Engineer: The target is an EfeO-type cupredoxin-like domain-containing protein from Cyanophyceae: MNQPKVTTNKPLESEKVSTQKANANVKIHNFKFEPTTLKINVGETVKFANSDEEPHTVTATDGSFDSKALDTEEAWTHTFAKSGTFPYICAIHPFMKGTVTVTSAGGNERKNET

The starting minibinder has 70 residues: EEEEIDEEDFDNIENEEDLKAAYRKIVEKAGGPGISREQVDKFAAYYWKKYKGDKRKIKRSLRRFKKAIR

How does it sit?

Analyst: Every structure and binding effect here is a model's prediction, with no measurement behind it. The binder lays helices 3 and 4 across the target's loops. Its I35, Q39, F43, Y46, F65 and A68 cover a largely nonpolar patch formed by target F31, P55 and I92 through F95. Binder Y47 hydrogen-bonds to target H93, while K50, R60 and R64 pair with the target's acidic D71, E53, D52 and E54.

Engineer: With that as the reference, what does the binder substitution D54N do?

Analyst: Predicted binding is essentially unchanged. Neither side chain at this loop position keeps hold of the target. Binder I35 gains a contact with target F95, but the reference stays.

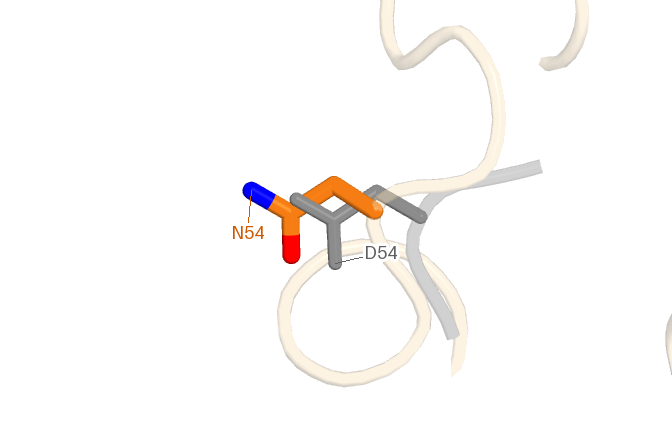
D54N has no target residue near enough to draw; close-ups show old side chains gray, new ones orange and target residues blue. These views use one predicted model apiece and draw its polar contacts as dashes; the discussion ignores those that don't recur across predictions.

Engineer: What about Y46K/Y47F/R64P?

Analyst: Computed binding goes down, and no reliable pose emerges. Proline cannot form R64's salt bridges to target D52 and E54, and may distort helix 4. Both tyrosines also change beside target P55, so the cause cannot be isolated.

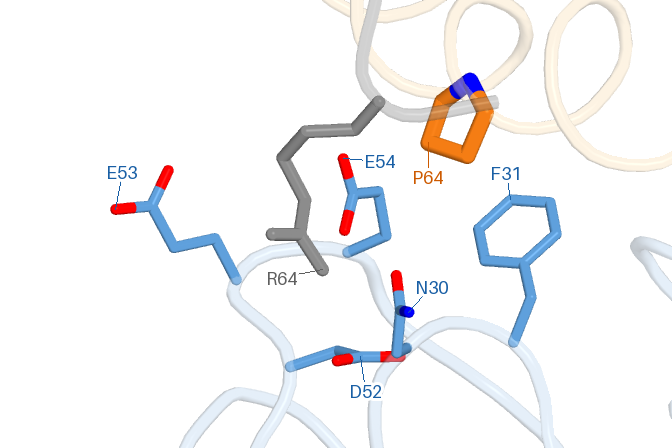
R64P with target N30, F31, D52, E53 and E54.

Engineer: And I5E/Q39D/Y47H?

Analyst: This step is predicted to boost binding and becomes the reference. H47 keeps the hydrogen bond to target H93 and also packs against it. D39 still meets target P94, and position 5 makes no lasting contact. Elsewhere, binder I35 reaches target F95, F43 reaches H93, and S61 hydrogen-bonds to E54. The smaller ring may let the helices settle closer, though no substitution earns sole credit.

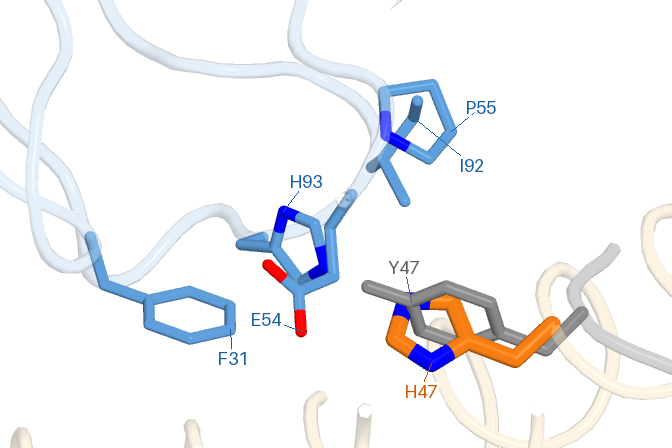
Y47H among target F31, E54, P55, I92 and H93.

Engineer: How does D39A/R64Y/F65M fare?

Analyst: Predicted binding is far weaker, and the binder cannot be placed with confidence. Tyrosine lacks the charge that pairs R64 with target D52 and E54, while methionine lacks the ring F65 sets against target F31 and F95. Either loss, or D39A, could contribute.

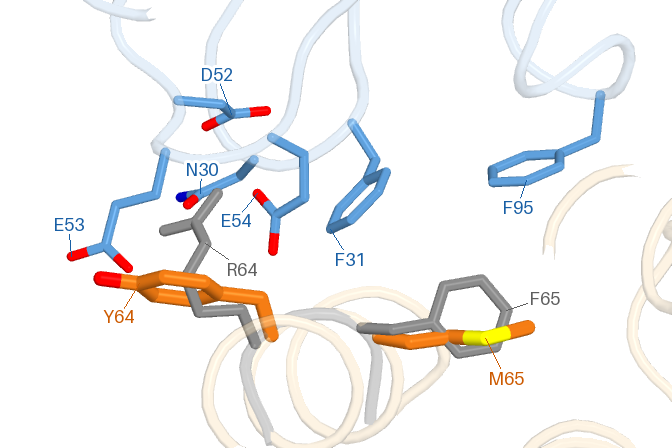
R64Y/F65M overlaid on the earlier pose, near target F31, D52, E54 and F95.

Engineer: What comes of S36T/Y46F/S61L?

Analyst: The modelled interface improves, and all three carry forward. F46 retains the contacts with target P55 and I92, nonpolar partners that need no hydroxyl. L61 gives up serine's hydrogen bond but still rests against target E54. T36 has no stable partner, and binder A68 now touches target N30. The contacts don't reveal which change matters most.

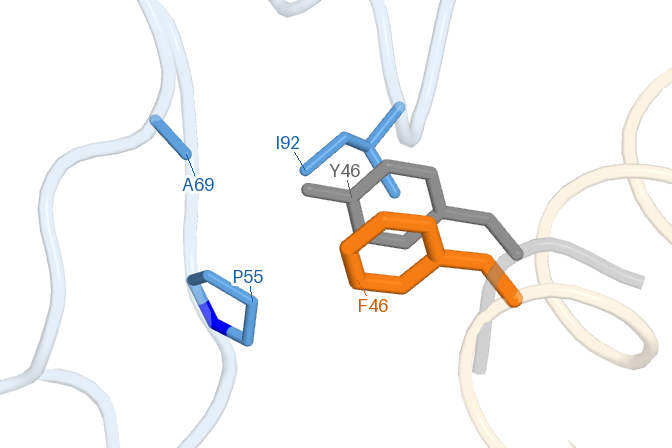
Y46F beside target P55, A69 and I92.

Engineer: What does K42I do to this reference?

Analyst: It is expected to reduce affinity sharply. Isoleucine on helix 3 reaches target I92, where lysine had no steady contact. However, binder F43 loses target I92 and F95, and I35 loses F95. Gains at binder H47, L61 and R64 apparently fail to compensate.

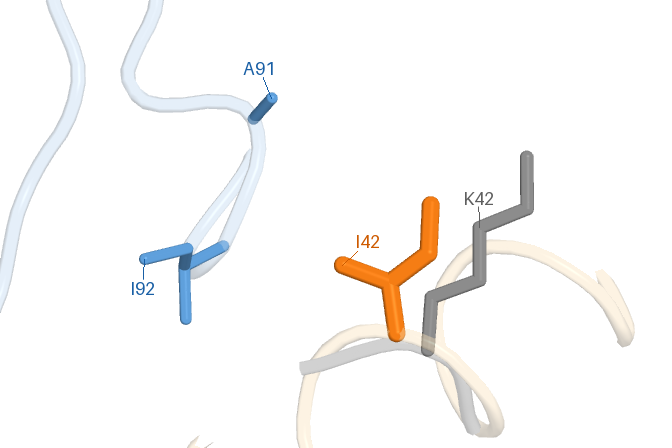
K42I near target A91 and I92, with the old binder overlaid on the new pose.

Engineer: And F65L alone?

Analyst: Computed binding drops steeply, leaving no dependable pose. Leucine is still hydrophobic, which suggests that target F31 and F95 need the size or flat aromatic face of phenylalanine.

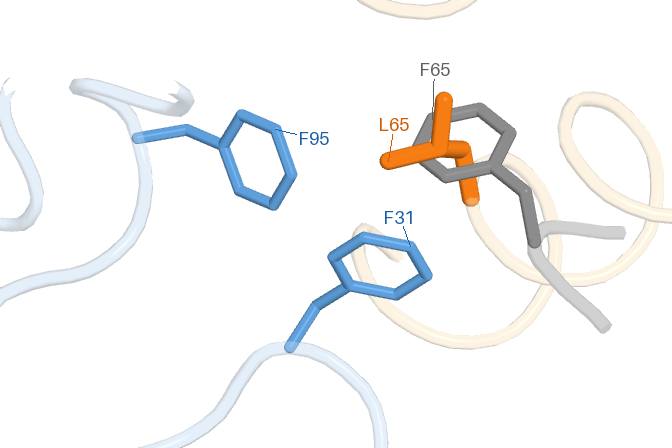
F65L with target F31 and F95.

Engineer: How about F43H/L61I/R64E?

Analyst: This is predicted to diminish binding greatly, and the placement becomes uncertain. Glutamate would face the target's D52 and E54, inviting repulsion. Histidine adds polarity where F43 meets target I92, H93 and F95, and isoleucine alters the shape beside E54. Their effects can't be separated.

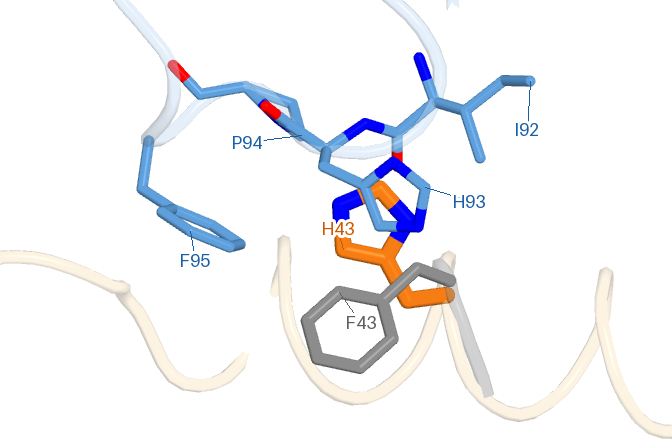
F43H overlaid on the earlier pose, with target I92, H93, P94 and F95.

Engineer: What happens with F43E/K57I/R64H?

Analyst: Predicted binding is much weaker, again without a convincing pose. A charge replaces F43's ring in the nonpolar patch. The step also removes the side chains behind three salt bridges, from binder K57 to target E53 and from R64 to target D52 and E54.

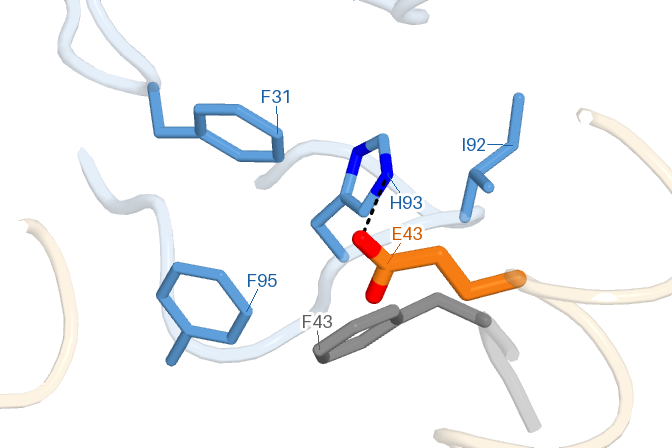
F43E among target F31, I92, H93 and F95.

Engineer: And K57I by itself?

Analyst: It is expected to enhance affinity, giving a new reference. This helix 4 position loses its salt bridge to target E53 and gains no steady replacement, so the contacts don't explain the benefit. It does point to F43E, R64H or both as the previous step's problem.

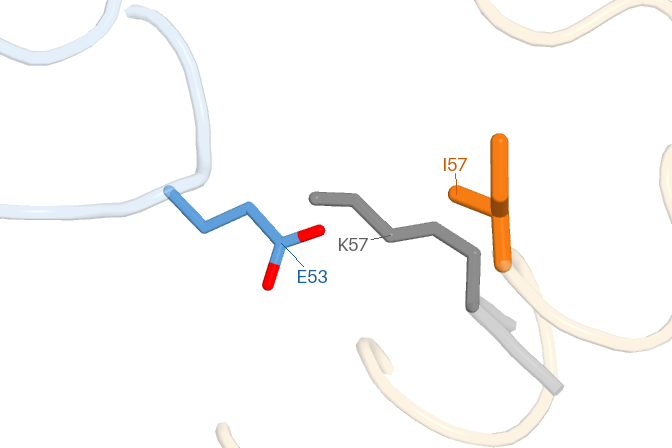
K57I beside target E53.

Engineer: What is the effect of F46L?

Analyst: The modelled interface deteriorates badly. Phenylalanine spans target P55 and I92, whereas leucine reaches only I92. Binder R60 and R64 also stop packing against target E53, and A68 leaves target N30, so the ring may help seat both helices.

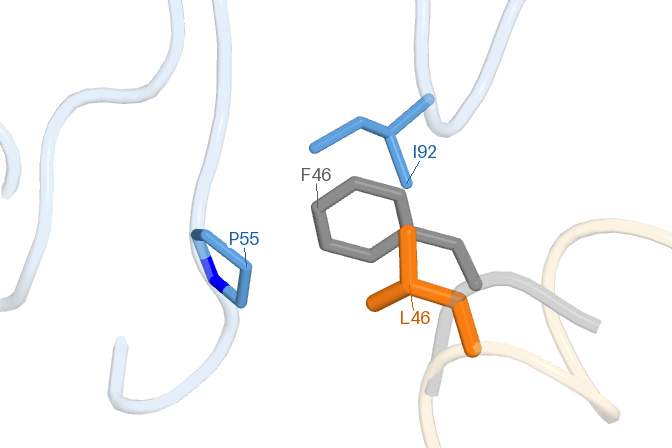
F46L with target P55 and I92.

Engineer: And D39L?

Analyst: Computed binding goes far down. Aspartate lies against target P94, but leucine meets target T57, A69 and I92 in a different pose. A hydrophobic side chain here may encourage another, poorer way of docking.

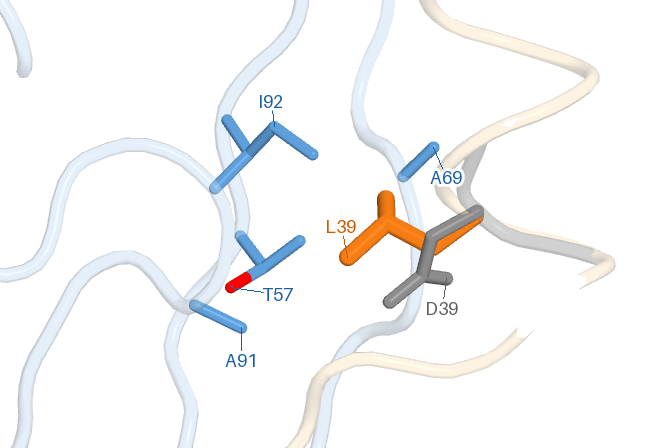
D39L near target T57, A69, A91 and I92, with the old binder overlaid on the new pose.

Engineer: What does K42I do on the current reference?

Analyst: Predicted binding is stronger, and the substitution is kept. Lysine only grazes target P94, while isoleucine packs against both I92 and P94, this time without losses elsewhere. K57I is the only sequence difference from the earlier attempt, so the result appears to depend on it, for reasons the contacts leave open.

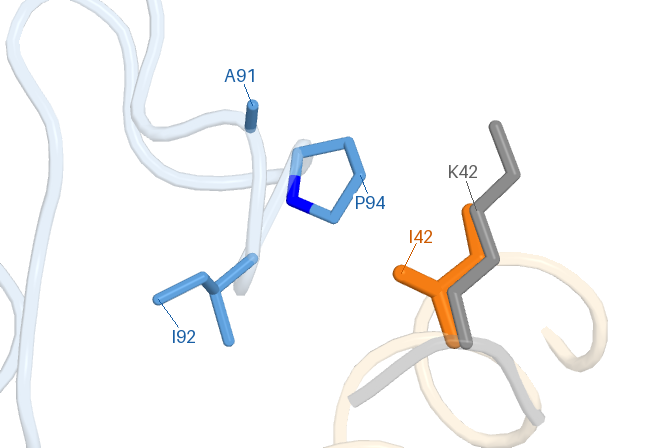
K42I beside target A91, I92 and P94.

Engineer: How does D39M/R60Y/F65L compare?

Analyst: It is expected to reduce affinity severely, with no trustworthy pose. F65L was already damaging alone. In addition, R60Y removes a salt bridge to target E53, and D39M replaces the short acid against target P94 and F95. Their shares are unknown.

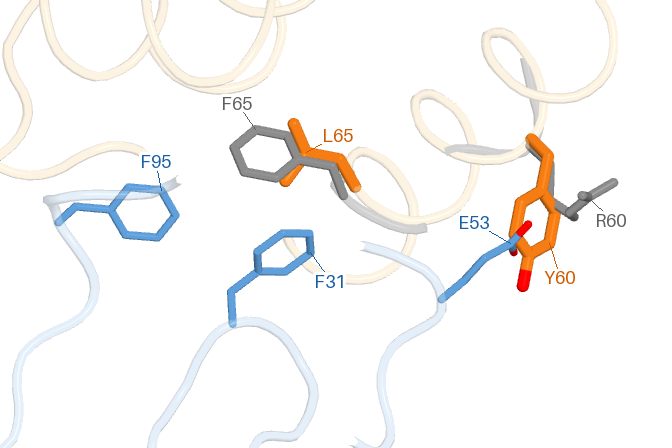
R60Y/F65L overlaid on the earlier pose, with target F31, E53 and F95.

Engineer: What about L61H?

Analyst: The modelled interface deteriorates markedly. Leucine touches target E53 and E54, but histidine keeps only E54, and binder H47 stops packing against target H93. The polar ring may fit less well along the glutamates' carbon chains.

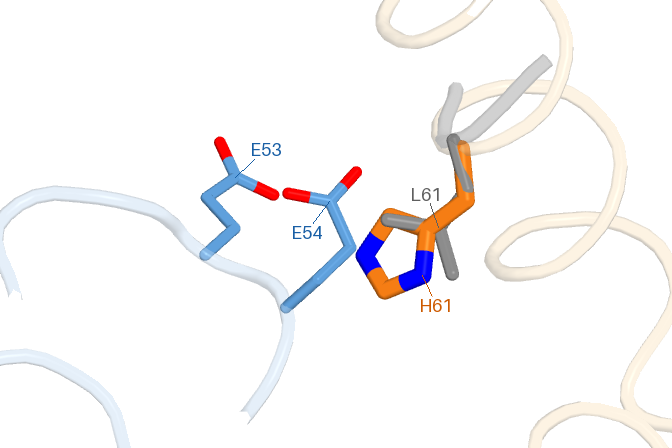
L61H beside target E53 and E54.

Engineer: And F46L with I42 in place?

Analyst: Predicted binding is again far weaker, now with no settled pose. I42 apparently cannot make up for losing the ring across target P55 and I92.

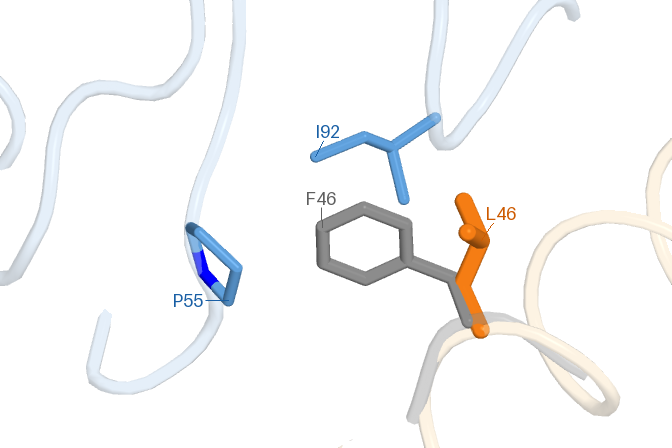
F46L overlaid on the earlier pose, with target P55 and I92.

Engineer: Which design comes out best?

Analyst: The one carrying I5E/S36T/Q39D/K42I/Y46F/Y47H/K57I/S61L: EEEEEDEEDFDNIENEEDLKAAYRKIVEKAGGPGITREDVDIFAAFHWKKYKGDKRIIKRLLRRFKKAIR

Its predicted binding is far stronger than the starting design's, and its interface is modelled with confidence.

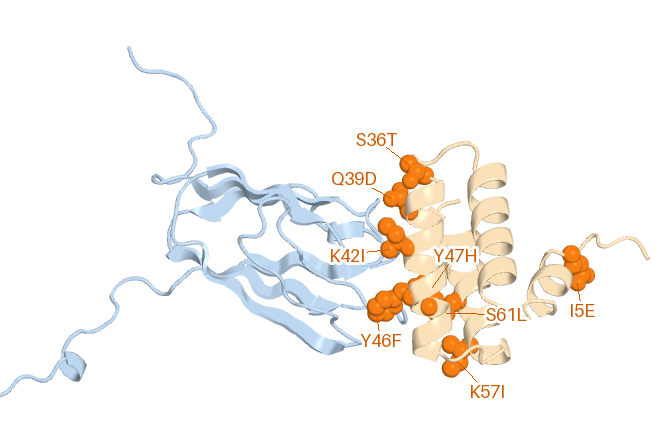
The final complex, with the target pale blue, the binder pale orange and side chains changed from the start as orange spheres.

Engineer: So what does this target want from a binder?

Analyst: The predictions favor an aromatic core bordered by positive charges. Binder F43 covers target I92, H93 and F95, F46 spans target P55 and I92, and F65 meets target F31 and F95. H47 both packs against target H93 and hydrogen-bonds to it. Aliphatic side chains extend the core at binder 61 and, with I57 present, at 42. At the border, binder R64 pairs with target D52 and E54, R60 with E53, and K50 with D71, although no step isolates these charges.

The predictions argue against leucine at binder 39, 46 or 65 and histidine at 61. With less certainty, because the substitutions come in groups, they also disfavor a polar residue at 43 and replacing the arginine at 64.